A binding site made mostly of loops poses a two-part chemical problem. Its exposed backbone needs hydrogen-bond partners to replace water, while its greasy side chains need covering, and both must happen with little regular structure to build against. The target here, a PrcB family protease complex subunit from a Rhodothermales bacterium, offered such a site to a 64-residue minibinder. Every structure and binding effect described below was computed, and none was measured.

Target sequence: MKAAHTLTALLVALSMTGCGADSEILTEGDYLFFERIGIGQAGALTDTAEWVLRDSTSWAEAQEQLQPLAAFEPVDFSQEVVIVVAIPTESGGYHIELESVEEMEDHVLVSYLFHEPALDCITLSALALPFQAVSVKRFEGKPVRFERRTQKYECTWKQ

Starting binder: GFYIDKSGFDDITVVVNGEEVEIDEDDYVYLGNDEDEDYEYFKVEVYDEDGRLLMSDYYPADLQ

Predicted structure:
């Protein structure tokens, strides 16, 4: 399912009713709906990818570098763009979770969690490429910034 | 194949695509059964001796 509804915050506007000042504006950006279109643990990349793909040709080329668990969901590039995060790892157990795509006045912020197994989790000692691809309502004309948070998770057997 | 970091567990059962496999003395799992050539991923599950799931992950069947 797509993330929660778009939130628009005009923080400055709230502070001044009757006062008349539509001050500049404690705005958060608008949260864009996104839909997970693919996820996997393997591929050909040797470096971190944080991609925004805006047409079917570039998306097709990107797909050649990724090995999804199931076929990617279709994308309509007249309405959508694709965001991919892929991170090469030295072992299994890692995964990526897109948290939000927030369109601000001067940029788009993509926030994601990089889930890292706790040191004592059982893992496969093999190279991996955890990735997630999402489709997002099309946005234009702004640089995109990525923000990673790394979060250790408790192994299944621990609680 | 791949090595498993058992993280100190002694008696584990490794299941690959629903079938129990042997793990050698070096904690290596051999995937040389060519009859599984059509899998894009091997699903790997590891259990303790009481049948509790310790981990689940996917291993690519053909590393390119």

In the starting model, the binder's first strand and the loop after it ran along the target's D120 to S125, forming backbone hydrogen bonds. Its fifth strand lay against the target's I122 and L124, and its Y41 reached a second patch around the target's Q41, A42, Q67 and L69. Each mutant was made from the best design so far and compared with it.

## Methionine 55 to glycine

M55G made predicted binding much weaker. The binder's M55, in the fifth strand, had rested against the target's I122, T123 and L124, whereas glycine made no lasting contact. A new hydrogen bond from the binder's S7 to the backbone of target C121 did not compensate. Removing the side chain probably uncovered hydrophobic surface, and glycine may also have loosened the strand.

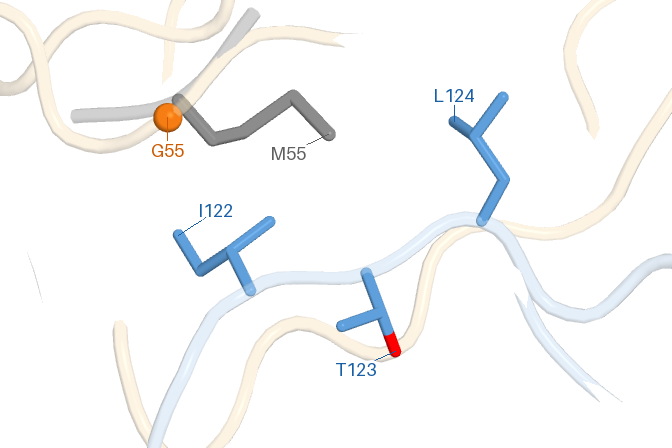
M55G beside target I122, T123 and L124, with the old side chain in gray, the new one in orange and target residues in blue. Throughout, dashed lines are the polar contacts of just the one model drawn; the text counts only contacts that most of the models share.

## Lysine 6 to phenylalanine

K6F was evaluated for its effect on binding, and the prediction was strongly unfavorable. The binder's loop residue K6 had only grazed target I122, and the mutant could not be placed reliably on the target. A rigid ring may have disturbed the loop, but so faint an original contact does not explain the loss.

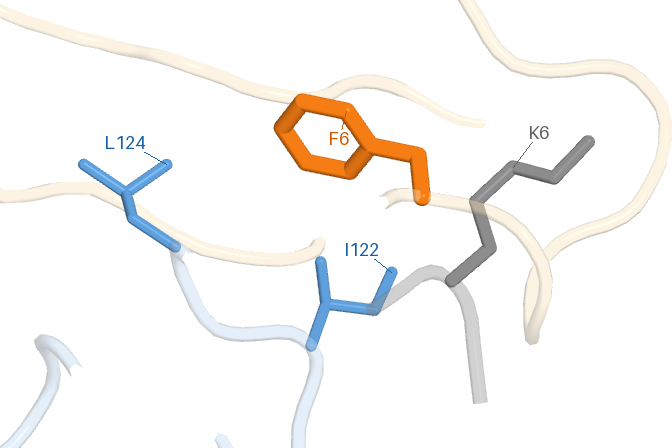
K6F laid onto the earlier design's pose, near target I122 and L124.

## Arginine 52 to phenylalanine

Once R52F was made, the binder was expected to grip about as tightly as before. Its loop residue R52 had leaned on target W157 and hydrogen-bonded to that residue's backbone. Phenylalanine kept neither interaction, which suggests that they had been worth little. The starting design stayed in place.

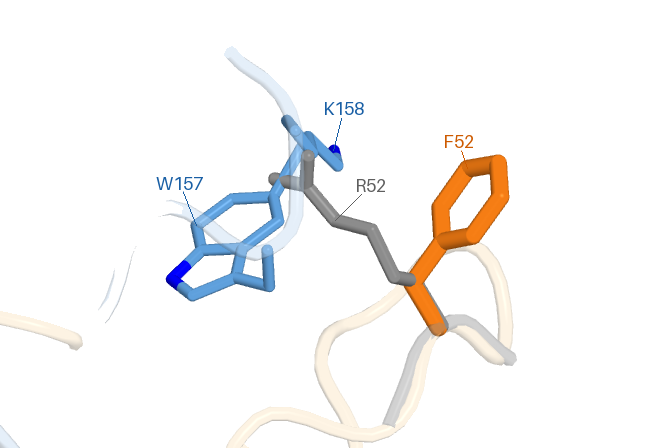
R52F near target W157 and K158.

## Aspartate 5 to asparagine

D5N came out as a predicted gain and was carried forward. Both residues, in the binder loop after the first strand, made the same backbone-to-backbone hydrogen bond with target T123, so the contacts do not explain the improvement. Asparagine keeps aspartate's size while dropping its charge, and a short, neutral group may be easier to shield from water here.

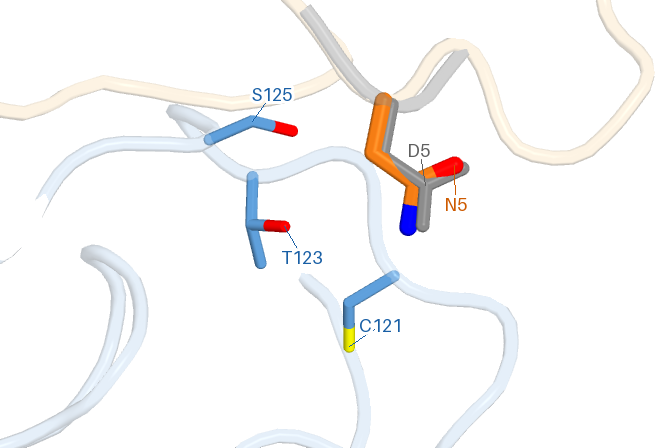
D5N beside target C121, T123 and S125.

## Glutamate 40 to leucine

E40L left the binder likely on par with the best design so far, and was not kept. This binder loop position hydrogen-bonded to target Q67 through its backbone, both before and after the edit. That would explain why an acid and a hydrocarbon served about equally well.

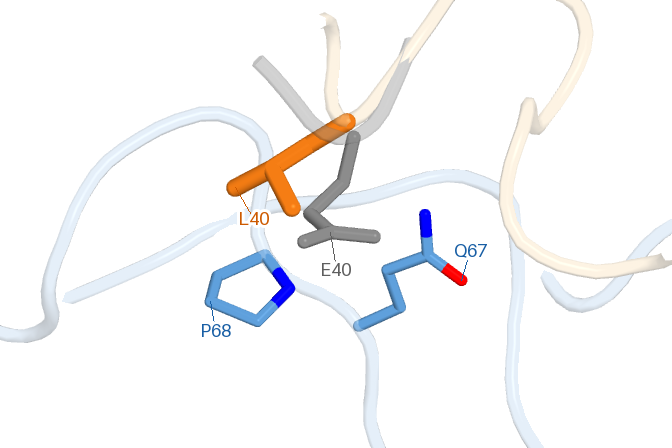
E40L next to target Q67 and P68.

## Arginine 52 to asparagine

R52N made no real difference to predicted binding. Like phenylalanine earlier, asparagine gave up the binder arginine's packing and hydrogen bond with target W157. With an aromatic and a small polar replacement both tolerated, this loop position seemed to contribute little.

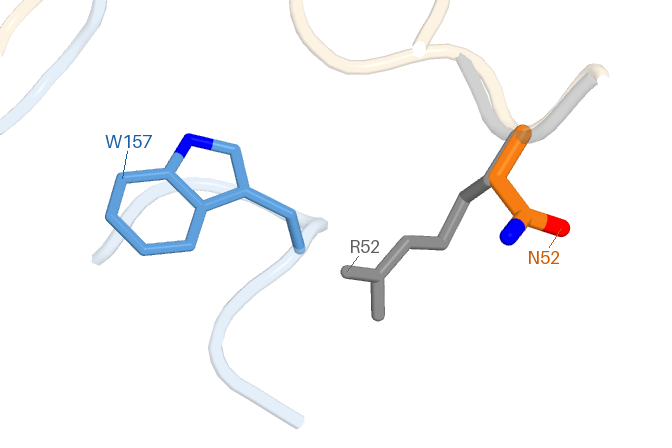
R52N near target W157.

## Glutamate 49 to lysine

For E49K, the computed effect on binding was neutral. Neither side chain at this binder loop position stayed in touch with the target. The reversed charge presumably faced water, where either sign is comfortable.

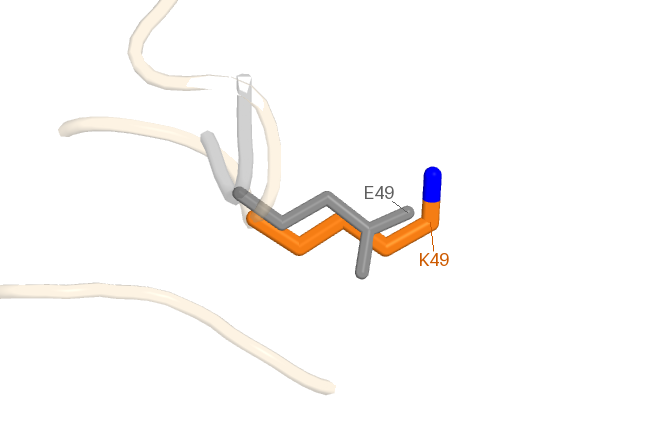
E49K, with no target residue close enough to be drawn.

## Serine 7 to leucine

With S7L, the binder was expected to hold the target far more loosely. Its S7 had nestled against target D120 and hydrogen-bonded to that residue's backbone. Leucine touched more of the target, spanning D120, C121 and I122, but has no hydroxyl to make the bond. The broader contact was apparently a poor trade for a satisfied backbone group.

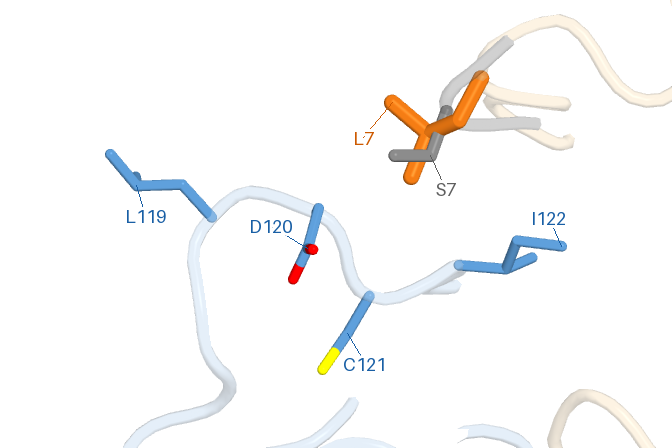
S7L beside target L119, D120, C121 and I122.

## Aspartate 62 to leucine

The predicted verdict on D62L was neutral. Near the binder's C-terminus, D62 had merely brushed target Q67, and leucine found no regular partner. Added hydrophobicity seemed to offer nothing without a surface to bury it against, and the best design so far still carried only D5N.

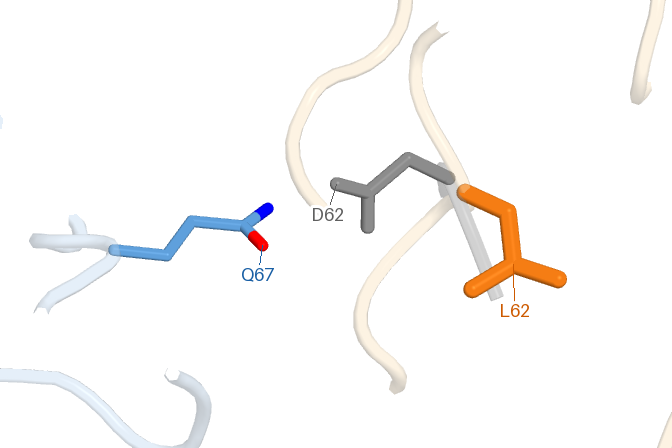
D62L near target Q67.

## Isoleucine 4 to leucine

I4L gave a likely better binder and was kept alongside D5N. In the binder's first strand, I4 had only skimmed the target from I122 to S125, while leucine settled against I122. Elsewhere, the binder's L53 picked up target T156, and its M55 lost contact with target T123 and L124. Leucine branches one carbon farther from the backbone, which may have let the same amount of hydrocarbon fit more snugly.

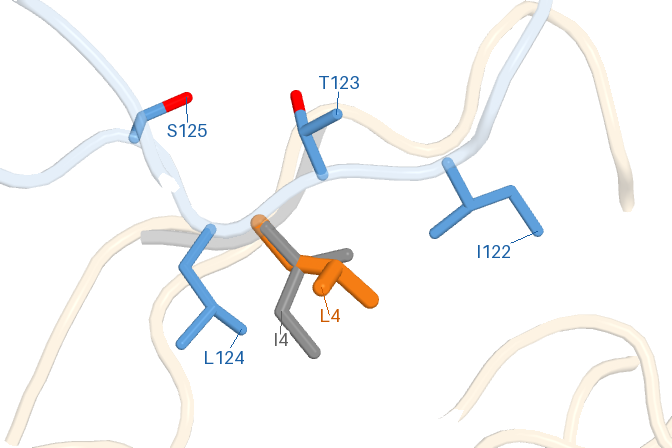
I4L alongside target I122, T123, L124 and S125.

## Tyrosine 59 to lysine

Y59K weakened predicted binding. The binder's Y59, in the fifth strand, had covered target L124 and A126. Lysine reached only L124, and the binder's L53 also came away from target T156. A flexible, charged chain was probably a poorer cover for this nonpolar patch than a flat ring.

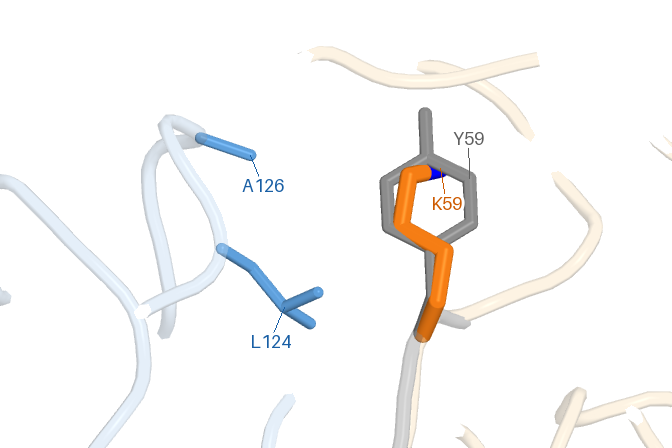
Y59K against target L124 and A126.

## Serine 7 to valine

The modelled effect of S7V on binding was strongly unfavorable. Valine still lay against target D120 but lacked the hydrogen bond to its backbone, and the binder's L53 left target T156. Two nonpolar residues of different sizes had now fared badly in this binder loop, pointing to the serine hydroxyl as the likely missing ingredient, though both are also bulkier than serine.

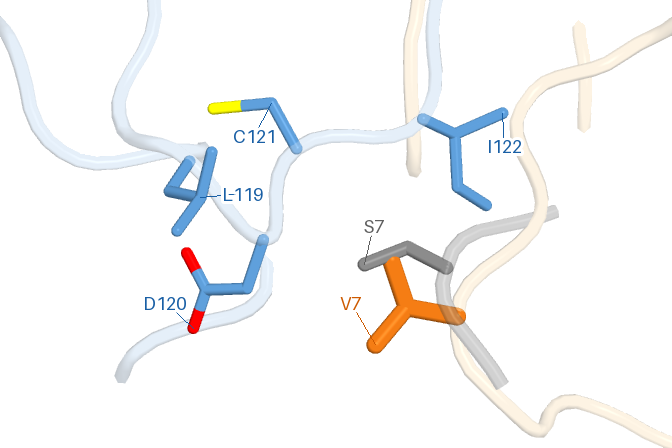
S7V beside target L119, D120, C121 and I122.

## Leucine 4 to aspartate

After L4D, the binder's predicted grip was much looser. Its L4 had sat against target I122, and with aspartate there was no dependable model of the complex. Since isoleucine and leucine had both been accommodated, a plausible cause is the cost of putting a charge into a greasy setting.

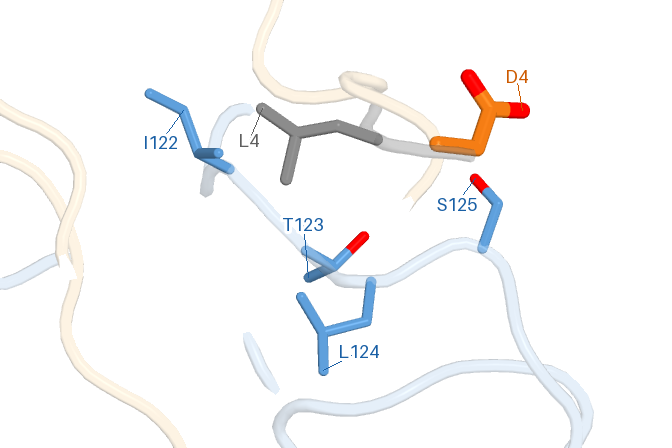
L4D laid onto the earlier design's pose, by target I122, T123, L124 and S125.

## Tyrosine 59 to arginine

Y59R registered as a large predicted loss. Like lysine, arginine kept the binder's contact with target L124 and gave up A126. The binder's M55 regained target T123 and L124, while its L53 lost T156. Both results suggest that this patch prefers a ring to a long cation, although the contacts do not show why arginine cost more.

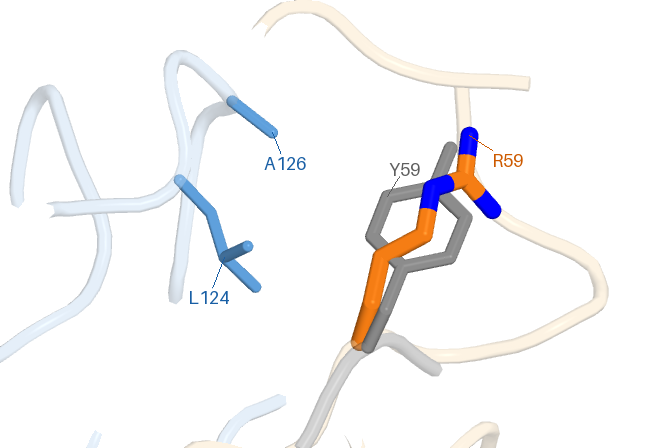
Y59R against target L124 and A126.

## Valine 46 to tryptophan

V46W produced what was likely a far poorer binder. V46, in the binder's fourth strand, had been in contact with target I122, and the tryptophan mutant had no trustworthy bound arrangement. The large indole may have overfilled a space suited to valine, obstructing the target or distorting the binder's own sheet.

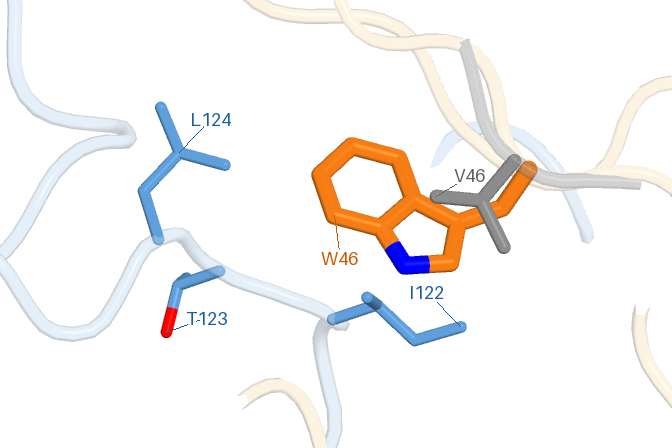
V46W laid onto the earlier design's pose, near target I122, T123 and L124.

## Asparagine 5 to glutamate

N5E made computed binding much weaker. The binder's backbone hydrogen bond with target T123 survived, and glutamate added contact with target S125. The binder's M55 also recovered target T123 and L124, while its L53 lost T156. These shifts offer no clear explanation. Glutamate restored a negative charge and lengthened the side chain, and either might have hurt.

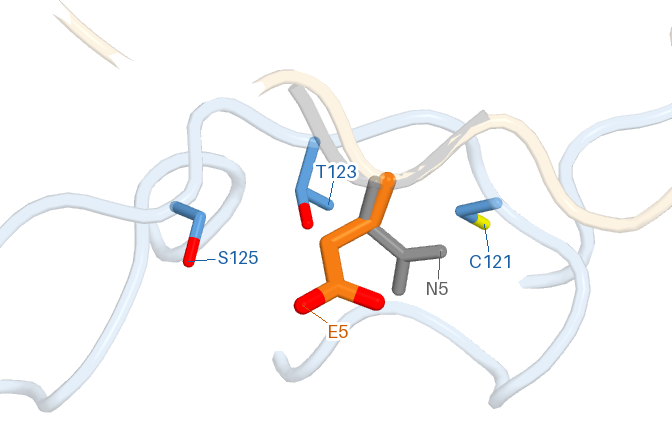
N5E beside target C121, T123 and S125.

## Asparagine 5 to glutamine

The prediction for N5Q was also strongly unfavorable. Where the binder's N5 had paired with the backbone of target T123, glutamine left the docking uncertain altogether. Because glutamine is neutral, charge alone could not account for the pattern at this position. Length seemed to matter most, perhaps because short aspartate and asparagine support the loop's shape, with neutrality a further benefit.

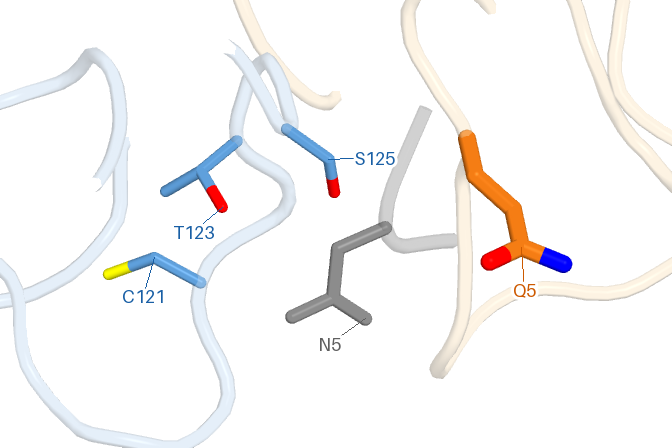
N5Q laid onto the earlier design's pose, near target C121, T123 and S125.

## Phenylalanine 2 to valine

Once F2V was made, the binder was expected to grip more tightly, and the edit joined I4L and D5N. In the binder's first strand, F2 had touched only target L124, whereas the smaller valine met L124, S125 and A126. The binder's L4 moved from target I122 to L124, and its D57 lost contact with L124. Its E40 and Y59 gained packing against target Q67 and G92, respectively. Valine favors strands, and shedding the ring may have let this one lie closer to the target.

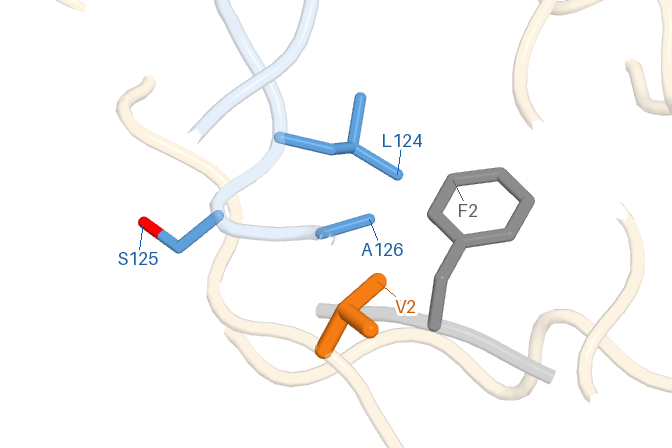
F2V alongside target L124, S125 and A126.

## Tyrosine 30 to glutamate

Y30E was a predicted loss and was dropped. Neither residue at this binder loop position made a persistent contact with the target, and the only change was that the binder's V44 gained target L124. The contacts do not explain the decline, which might reflect an effect on the binder's own fold.

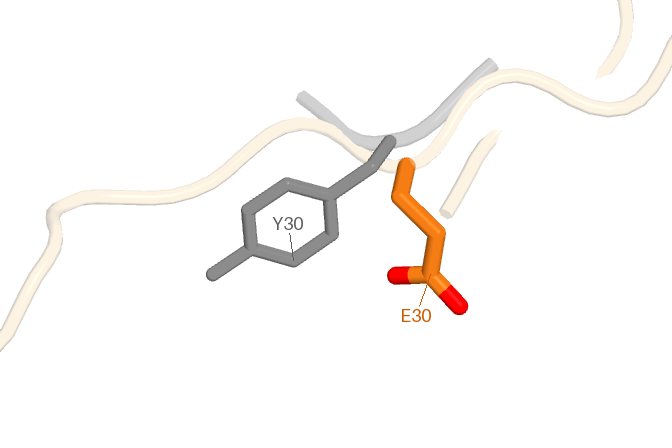
Y30E, with no target residue near enough to be drawn.

## The resulting design

The best design overall carried F2V/I4L/D5N. It was predicted to bind far better than the start, with a confidently modelled interface.

Final binder: GVYLNKSGFDDITVVVNGEEVEIDEDDYVYLGNDEDEDYEYFKVEVYDEDGRLLMSDYYPADLQ

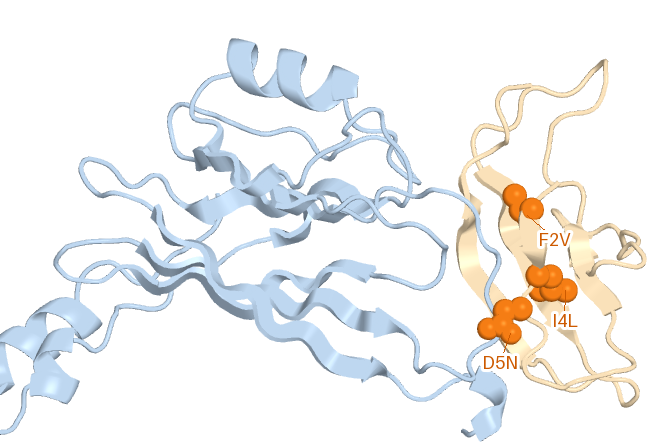
The whole final complex, with the target in pale blue, the binder in pale orange and the side chains that differ from the start as orange spheres.

## What this target wants

The predictions favor a binder that follows the target's backbone from D120 to A126 while covering I122 and L124. Binder Y3 and N5 supplied the backbone pairing, with target S125 and T123. Around them, the preferred side chains were a compact valine at binder position 2, leucine at 4, a short neutral amide at 5 and serine at 7, whose hydroxyl could reach the backbone of target D120.

On the binder's later strands, the predictions favor keeping a small hydrophobic residue at 46 and methionine at 55 against target I122, and tyrosine at 59 over target L124 and A126. Other binder contacts went untested, including F9 and L54 on target I122 and W157, D57 bonding to target G93 and H95, and Y41 on the second patch. Binder positions 40, 49, 52 and 62 tolerated the changes tried.

In the binder, the models argue against an acid at 4, longer side chains at 5, a nonpolar residue at 7, bulky rings at 6 or 46, glycine at 55, a positive charge at 59 and glutamate at 30. Extra contact was no guarantee of progress, and the predicted gains all came from edits that kept a side chain's size or reduced it.